A nanobody against a Paracoccaceae gas vesicle synthesis protein

This site asks a binder to handle two kinds of chemistry at once. Small and greasy side chains run along a helix and a neighbouring loop and strand, while charged side chains and backbone groups around them need polar partners or water. The target is a gas vesicle synthesis protein from Paracoccaceae, and the binder is a 123-residue nanobody. Every structure and binding effect described here was computed, and none was measured.

Target sequence: MEQPKPGSFSTEGGAAAMSMVEIIALARRALTAMNGSPIDAVAQCEGEDDGSWRVVIDVVESPARMGNNDLLCAYEIRVSPQGKVAGFQRLGRYHREDGSVG

Starting nanobody: QVQLQESGGGLVQPGGSLRLSCAASGDFDSLLAVGWYRQAPGHQRELVAVKLEELYIKYTESVKGRFTISRDNARKMVYLQMNSLKPEDTAVYYCNAYSADPSSTDEDEYNYWGQGTQVTVSS

Folding the sequences together gives this model.
């Protein structure tokens, strides 16, 4: 990892690897731009050895009429090591109670 | 930070074409998604087109095959080519962009809108 030092040389700022918090914020924004349904939760956020990320986010596709068994839809967002969204895919739908087994 | 300004609206005959432009100032390269919305009087604002990076483009059904969104990173421009215009396309069109910049935490610091440009298709 390379950091600027006083008086040594000029390096580009802002090229550092993104943290998990930053990756989640990026993925949430990508999903919000593409889908108007409210986000329910970030279900997974996994970093890869090459610095890329896989994020799975659920949205509420249909609220339950009664109780808490909403219909959710999962989306996968992949982020490149350079901090760019590199994949966006709908994974499928499931009801909240079915997906909570864990 | 990004500011957006639309241009290219106007009056056009049915069947005609217009190209809307959206000039972005500031950190254009940080934009995660760019898009166009429209709002007719008495109606809710609706999505027209959105482009997520270089991966995915979504259009509302009523404009598919007629409208094309594009992004020119070198010129810091977003475009909407509108062909085969119909009277129901009459609306104010707004450019929209989402920033990927992690330092922008308030929504108005990462979800940007232009002022709008009027498109009128004479009937």
């Amino acid at each position: 990892m390379e950091q600027p030092k006083p008086g040594s040389f000029s390096t580009e700022g802002g090229a550092a690897a993104m943290s998990m918090v930053e990756i989640i914020a990026l993925a949430r924004r990508a999903l919000t731009a593409m889908n108007g349904s409210p986000i329910d939760a970030v279900a997974q956020c996994e970093g890869e050895d090459d610095g890329s990320w896989r994020v799975v986010i659920d949205v509420v596709e249909s609220p339950a009429r009664m109780g808490n068994n909403d219909l959710l839809c999962a989306y996968e967002i992949r982020v490149s090591p350079q901090g760019k969204v590199a994949g966006f895919q709908r994974l499928g739908r499931y009801h909240r109670e079915d997906g909570s087994v864990g | 930070q990004v500011q957006l300004q639309e241009s290219g609206g106007g009056l056009v005959q049915p069947g005609g074409s217009l190209r809307l432009s959206c000039a972005a100032s500031g950190d254009f390269d940080s934009l995660l998604a760019v898009g166009w919305y429209r709002q007719a009087p008495g109606h809710q604002r609706e999505l027209v087109a959105v482009k997520l990076e270089e991966l995915y483009i979504k259009y509302t059904e009523s404009v598919k095959g007629r409208f094309t969104i594009s992004r020119d990173n070198a010129r810091k421009m977003v475009y909407l080519q509108m062909n085969s215009l119909k009277p129901e396309d009459t609306a104010v069109y707004y450019c929209n962009a989402y920033s990927a910049d992690p330092s922008s935490t308030d929504e108005d610091e990462y979800n940007y809108w232009g002022q709008g440009t009027q498109v009128t298709v004479s009937s």

Numbering is sequential along each chain and follows no antibody scheme. At the start, the binder's CDR1 lay against the target helix around Leu26 and Ala30, CDR2 spanned the target's Met34 and Val85 to Phe88, and CDR3 gathered around the target's Arg29. Each round made one substitution in the best design so far, called the parent, and was compared with it.

Round 1 made Tyr98→Ile in CDR3, which ranked better and was carried forward. The tyrosine had rested on the target's Thr32 and Ala33. Isoleucine kept Ala33 and exchanged Thr32 for Arg29. A compact aliphatic group may fit better between the alanine methyl and the hydrocarbon part of the arginine.

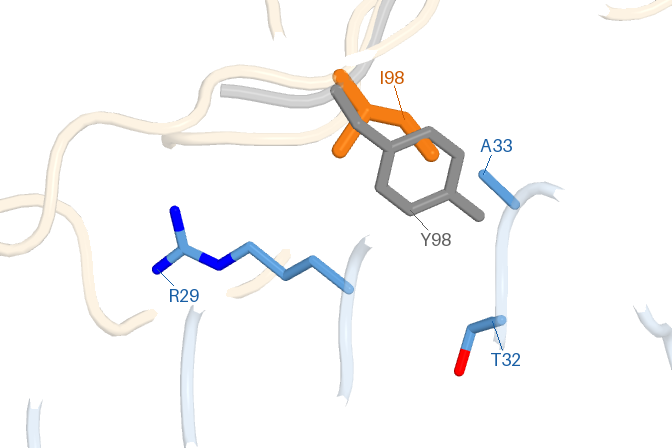
Tyr98→Ile beside target Arg29, Thr32 and Ala33, with the old side chain gray, the new one orange and target residues blue. Dashes in these pictures mark polar contacts in a single prediction; the description keeps to bonds found in a majority of the models.

In round 2, Tyr56→Pro in CDR2 was predicted to boost binding and entered the parent. Tyr56, by then lying against the target's Phe88, gave way to a proline with no lasting target contact, and the binder's Leu52 shifted from Phe88 to Val85. The benefit was probably indirect, perhaps because proline restricts the backbone to a useful loop shape.

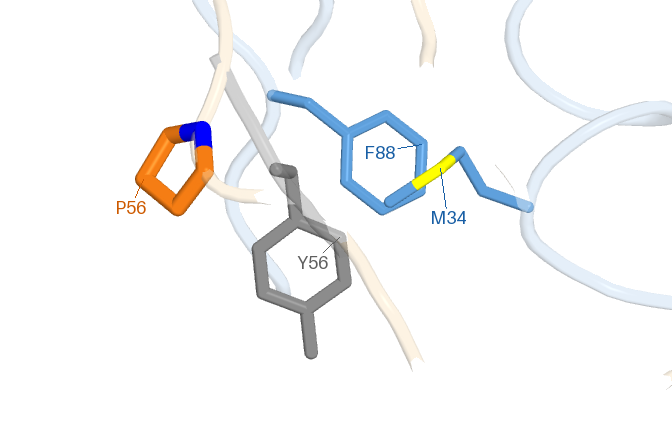
Tyr56→Pro with target Met34 and Phe88.

Round 3 tried Glu53→Arg in CDR2, and it ranked far worse. Glutamate had touched the target's Val85 and hydrogen-bonded to its backbone. With arginine, the complex could not be modelled reliably, so there were no new contacts to interpret. Plausibly, a hydrogen-bond donor could not replace the carboxylate, and a positive charge was unwelcome near the target's Lys84.

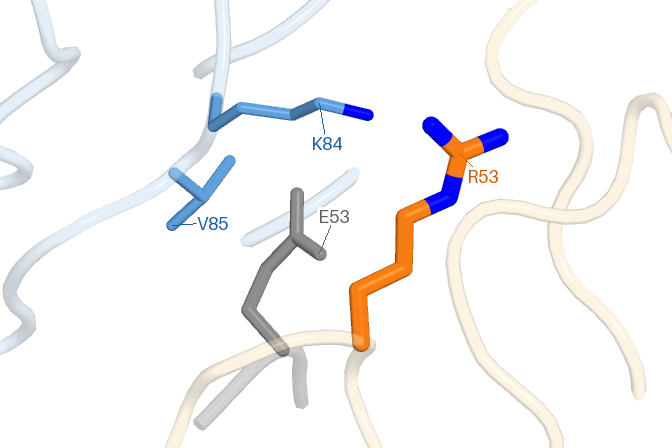
Glu53→Arg with target Lys84 and Val85.

For Glu53→Asp in round 4, the predicted effect was positive, and this design became the parent. Aspartate preserved both interactions with the target's Val85 and added contact with Lys84. Next door, the binder's Glu54 gained contacts with Lys84 and Ala86 and a backbone-to-backbone hydrogen bond with Val85. The shorter acid seems to have drawn CDR2 close enough for the main chains to pair.

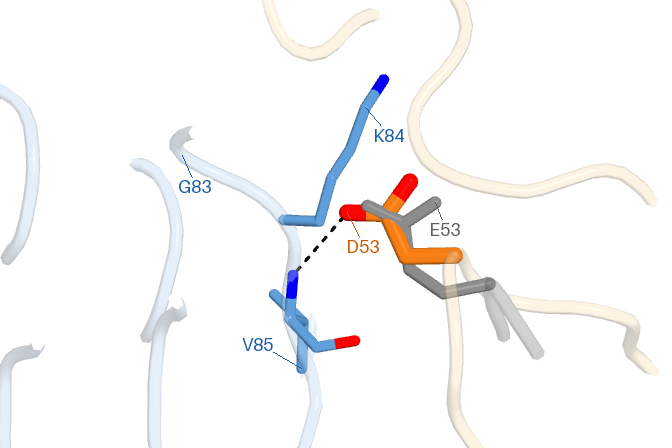
Glu53→Asp with target Gly83, Lys84 and Val85.

Leu55→Phe, the CDR2 substitution of round 5, was predicted to diminish binding greatly. Leucine had bridged the target's Met34 and the whole stretch from Val85 to Phe88. Phenylalanine retained Met34, Gly87 and Phe88 but lost Val85 and Ala86, while the binder's Glu54 came away from Lys84 and Ala86. The rigid ring probably propped the loop off the target.

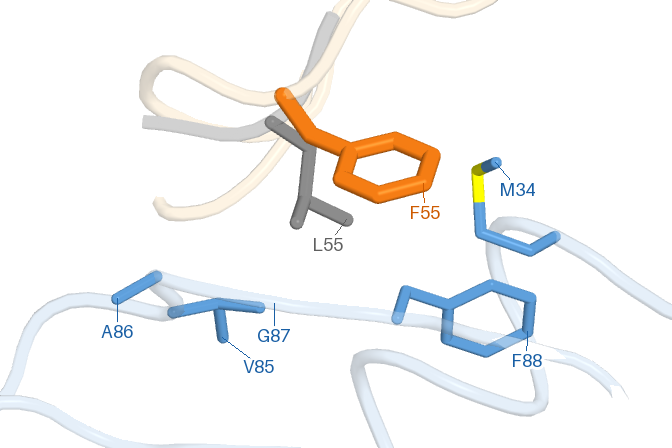
Leu55→Phe with target Met34, Val85, Ala86, Gly87 and Phe88.

Round 6 introduced Tyr110→Ile in CDR3, which ranked about level with the parent and was not kept. Both side chains leaned on the target's Arg29, suggesting that this contact did not need an aromatic ring.

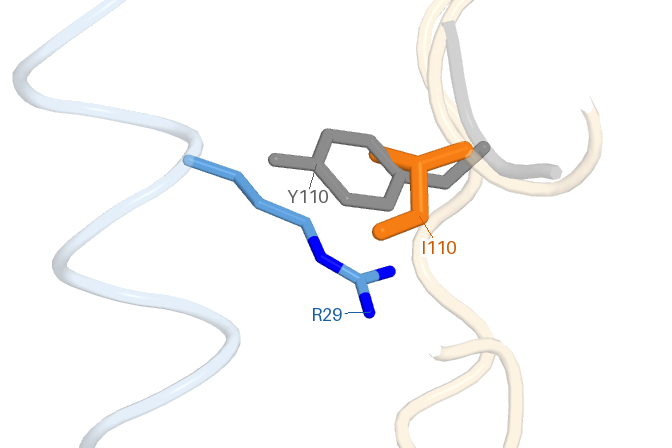
Tyr110→Ile with target Arg29.

In round 7, Lys58→His in CDR2 had a strongly negative predicted effect. Lysine had lain against the target's Met34 and hydrogen-bonded to its backbone, most likely donating to a carbonyl near the end of the helix. Histidine held no consistent contact with the target and was probably too short to reach.

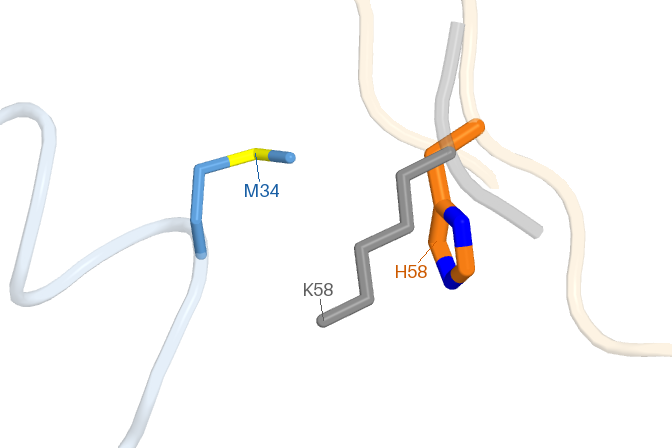
Lys58→His with target Met34.

Pro102→Asn in CDR3 left the ranking essentially unchanged in round 8, so proline stayed. Proline had touched the target's Glu22, whereas asparagine hydrogen-bonded to Arg29 through both backbone and side chain. The binder's Asp101 meanwhile lost its backbone bond to that arginine, so the gains and losses may have cancelled.

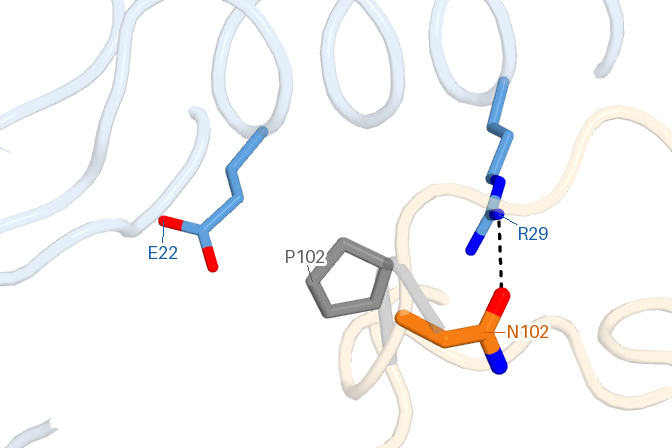
Pro102→Asn with target Glu22 and Arg29.

Round 9 made Lys58→Met, and the design ranked far worse. Methionine is long and flexible like lysine and still met the target's Met34, but it could not supply the hydrogen bond to the backbone. This pointed to lysine's charged tip as the valuable part.

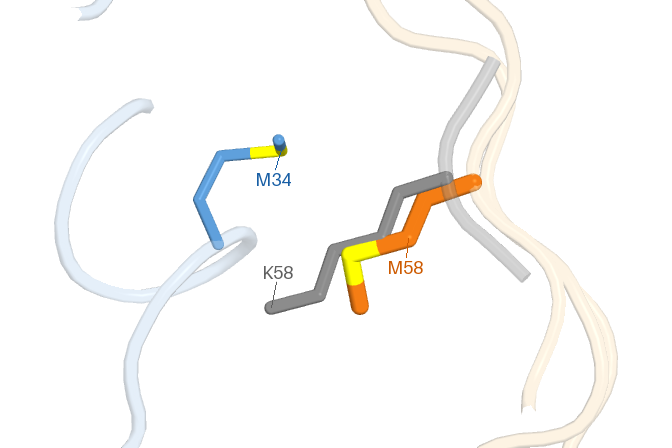
Lys58→Met with target Met34.

With Ser104→Asn in CDR3, round 10 had a neutral predicted effect, and serine was retained. Either residue hydrogen-bonded to the target's Arg29 through its own backbone, which would explain why the side chain mattered little.

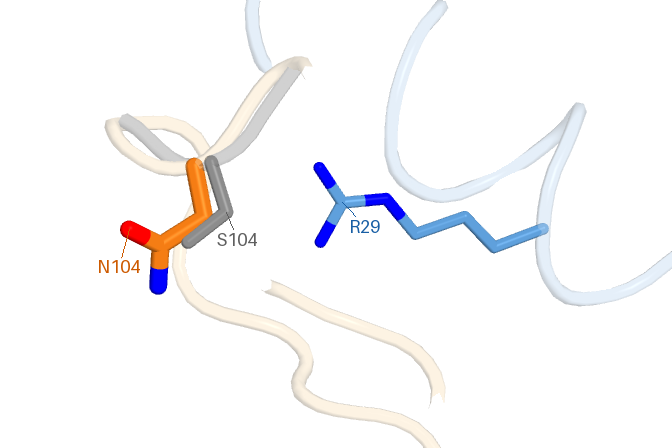
Ser104→Asn with target Arg29.

Lys58→Trp, in round 11, was predicted to diminish binding sharply. Tryptophan maintained contact with the target's Met34 but made no hydrogen bond there, despite having a ring NH. All three replacements had lost that bond, and hydrophobic contact apparently could not make up for it.

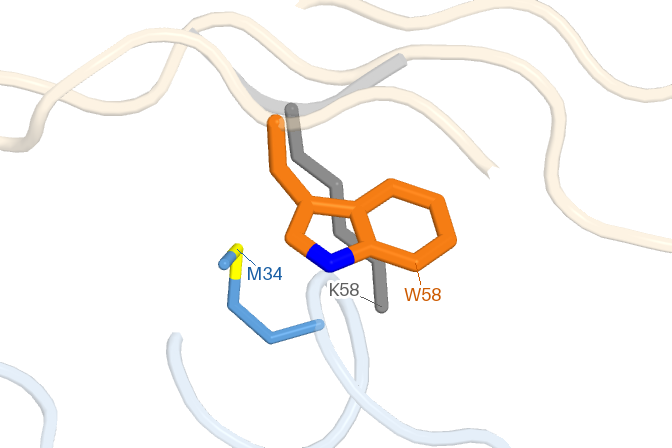
Lys58→Trp with target Met34.

Round 12 tested Pro102→Tyr, which ranked worse. Where proline had met only the target's Glu22, tyrosine spread over Met18, Glu22, Ala25 and Leu26. The contacts do not explain the decline. Since asparagine had been tolerated, the cost more likely came from accommodating the bulky ring than from losing proline.

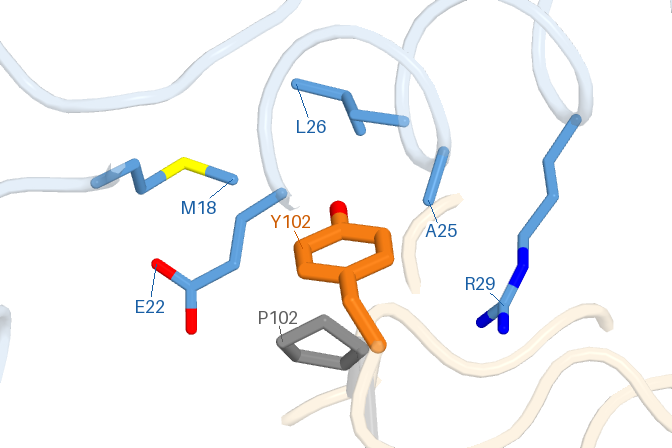
Pro102→Tyr with target Met18, Glu22, Ala25, Leu26 and Arg29.

In round 13, Leu32→Met in CDR1 ranked much the same as the parent and was set aside. Leucine had covered the target's Leu26, Arg29, Ala30 and Val85, and methionine held all but Val85. A similarly sized hydrophobic side chain seemed sufficient against the helix.

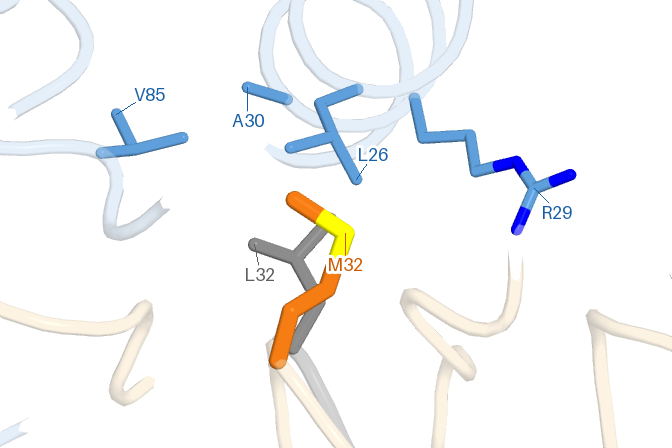
Leu32→Met with target Leu26, Arg29, Ala30 and Val85.

Round 14 brought Ala100→Gly in CDR3, with no appreciable predicted effect, and alanine remained. Both residues only grazed the target's Leu26 and Arg29, so the methyl group probably had little to contribute.

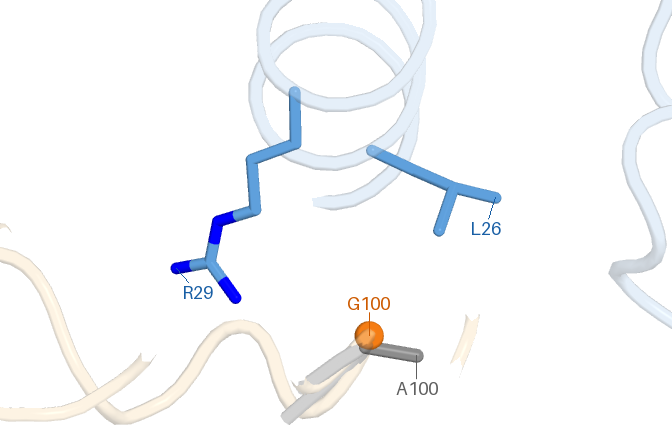
Ala100→Gly with target Leu26 and Arg29.

Tyr110→Thr in round 15 was predicted to leave binding about where it was, and the parent stood. Threonine took over tyrosine's contact with the target's Arg29. The binder's Leu32 lost touch with Leu26, without evident cost.

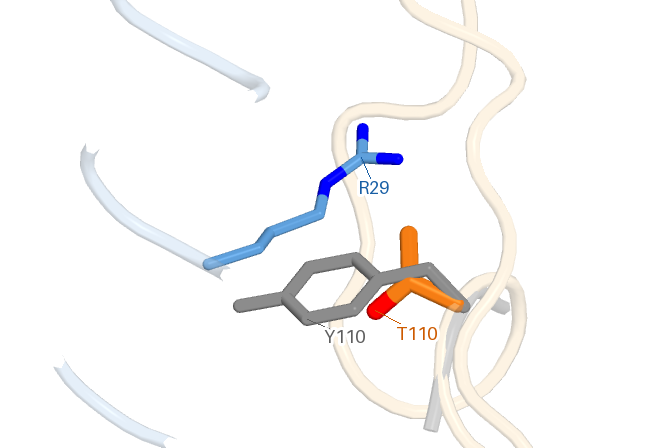
Tyr110→Thr with target Arg29.

For Asp53→Gly in round 16, the predicted effect was strongly negative. Glycine gave up aspartate's contacts with the target's Lys84 and Val85, including the hydrogen bond. The binder's Glu54 also lost Lys84, Ala86 and its main-chain pairing with Val85, and a new contact between the binder's Val50 and the target's Ala33 did not compensate. Aspartate appears to have anchored this segment, and glycine's flexibility may have loosened it further.

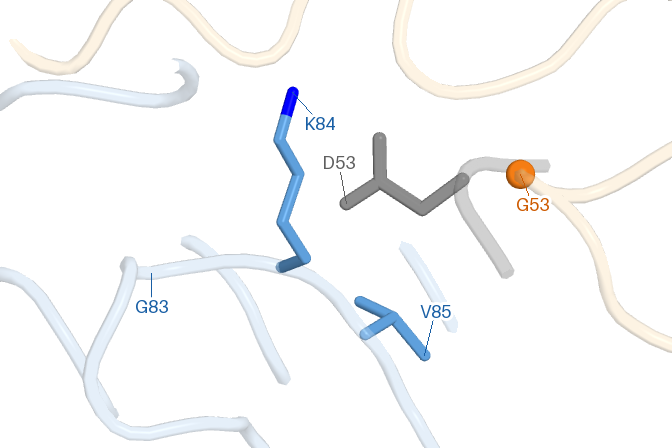
Asp53→Gly with target Gly83, Lys84 and Val85.

Round 17 made Tyr110→Asn, which ranked on a par with the parent and was not adopted. Asparagine sat against the target's Arg29 as tyrosine had. Aromatic, aliphatic and small polar residues had all served about equally here.

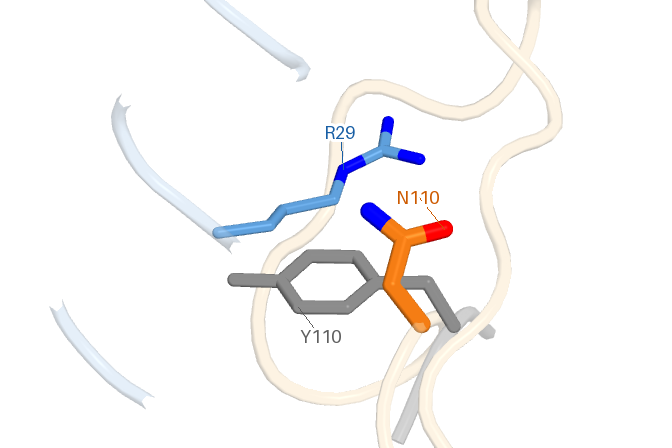
Tyr110→Asn with target Arg29.

In round 18, Leu52→Phe in CDR2 ranked far worse. Leucine had nestled among the target's Ala30, Met34 and Val85, whereas the phenylalanine variant yielded no trustworthy binding geometry. The ring may have been too large for the space between helix and loop, though no modelled contacts confirm this.

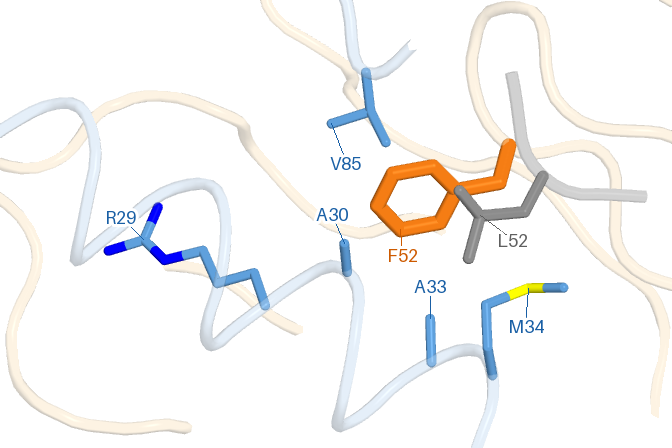
Leu52→Phe with target Arg29, Ala30, Ala33, Met34 and Val85.

Leu52→Gln, in round 19, was predicted to diminish binding substantially. Glutamine still touched the target's Ala30 and Val85 and added a hydrogen bond to the Ala30 backbone, but it lost Met34, and the binder's Leu32 came off Leu26 and Val85. One hydrogen bond probably could not pay for placing an amide in a greasy hollow. Together with phenylalanine, this suggested that both shape and nonpolar character mattered.

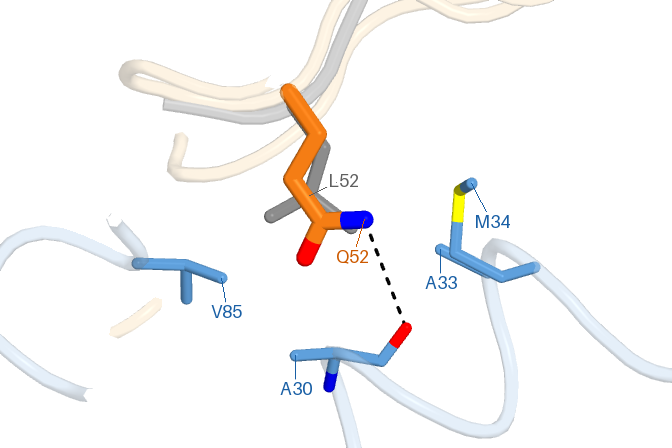
Leu52→Gln with target Ala30, Ala33, Met34 and Val85.

The best design overall was the parent established in round 4, carrying Asp at 53 and the two earlier substitutions: Glu53→Asp + Tyr56→Pro + Tyr98→Ile. It ranked far better than the starting nanobody, and its interface was predicted with confidence.

Final nanobody: QVQLQESGGGLVQPGGSLRLSCAASGDFDSLLAVGWYRQAPGHQRELVAVKLDELPIKYTESVKGRFTISRDNARKMVYLQMNSLKPEDTAVYYCNAISADPSSTDEDEYNYWGQGTQVTVSS

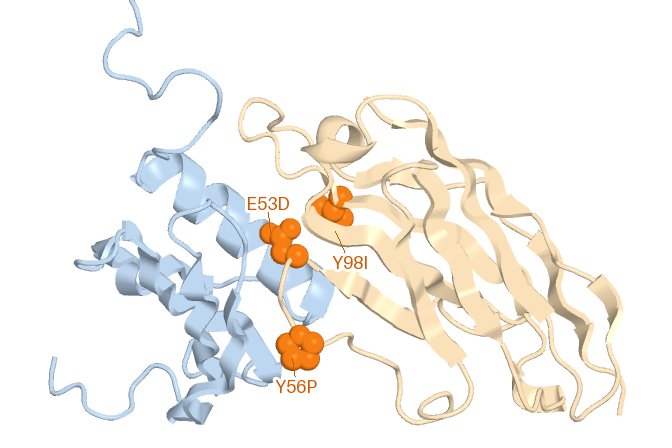
The whole final complex, with the target pale blue, the binder pale orange and the side chains that differ from the start as orange spheres.

The predictions favor an interface carried mainly by CDR2. They favor leucine at binder positions 52 and 55, covering the target's Ala30, Met34 and Val85 to Phe88, and a short acid at 53 that bonds to the Val85 backbone and lets the binder's Glu54 pair alongside. Position 58 calls for lysine's long hydrogen-bond donor to reach the Met34 backbone. Proline at 56, isoleucine at 98 and a medium-sized hydrophobic residue at 32 support this core.

Around the target's Arg29, the models relied on backbone hydrogen bonds from the binder's Ser99, Asp101 and Ser104, and they tolerated the side-chain changes tried at 100, 104 and 110. They argue against phenylalanine at 52 or 55, glutamine at 52, arginine or glycine at 53, tyrosine at 102, and any replacement at 58 that gives up the hydrogen bond.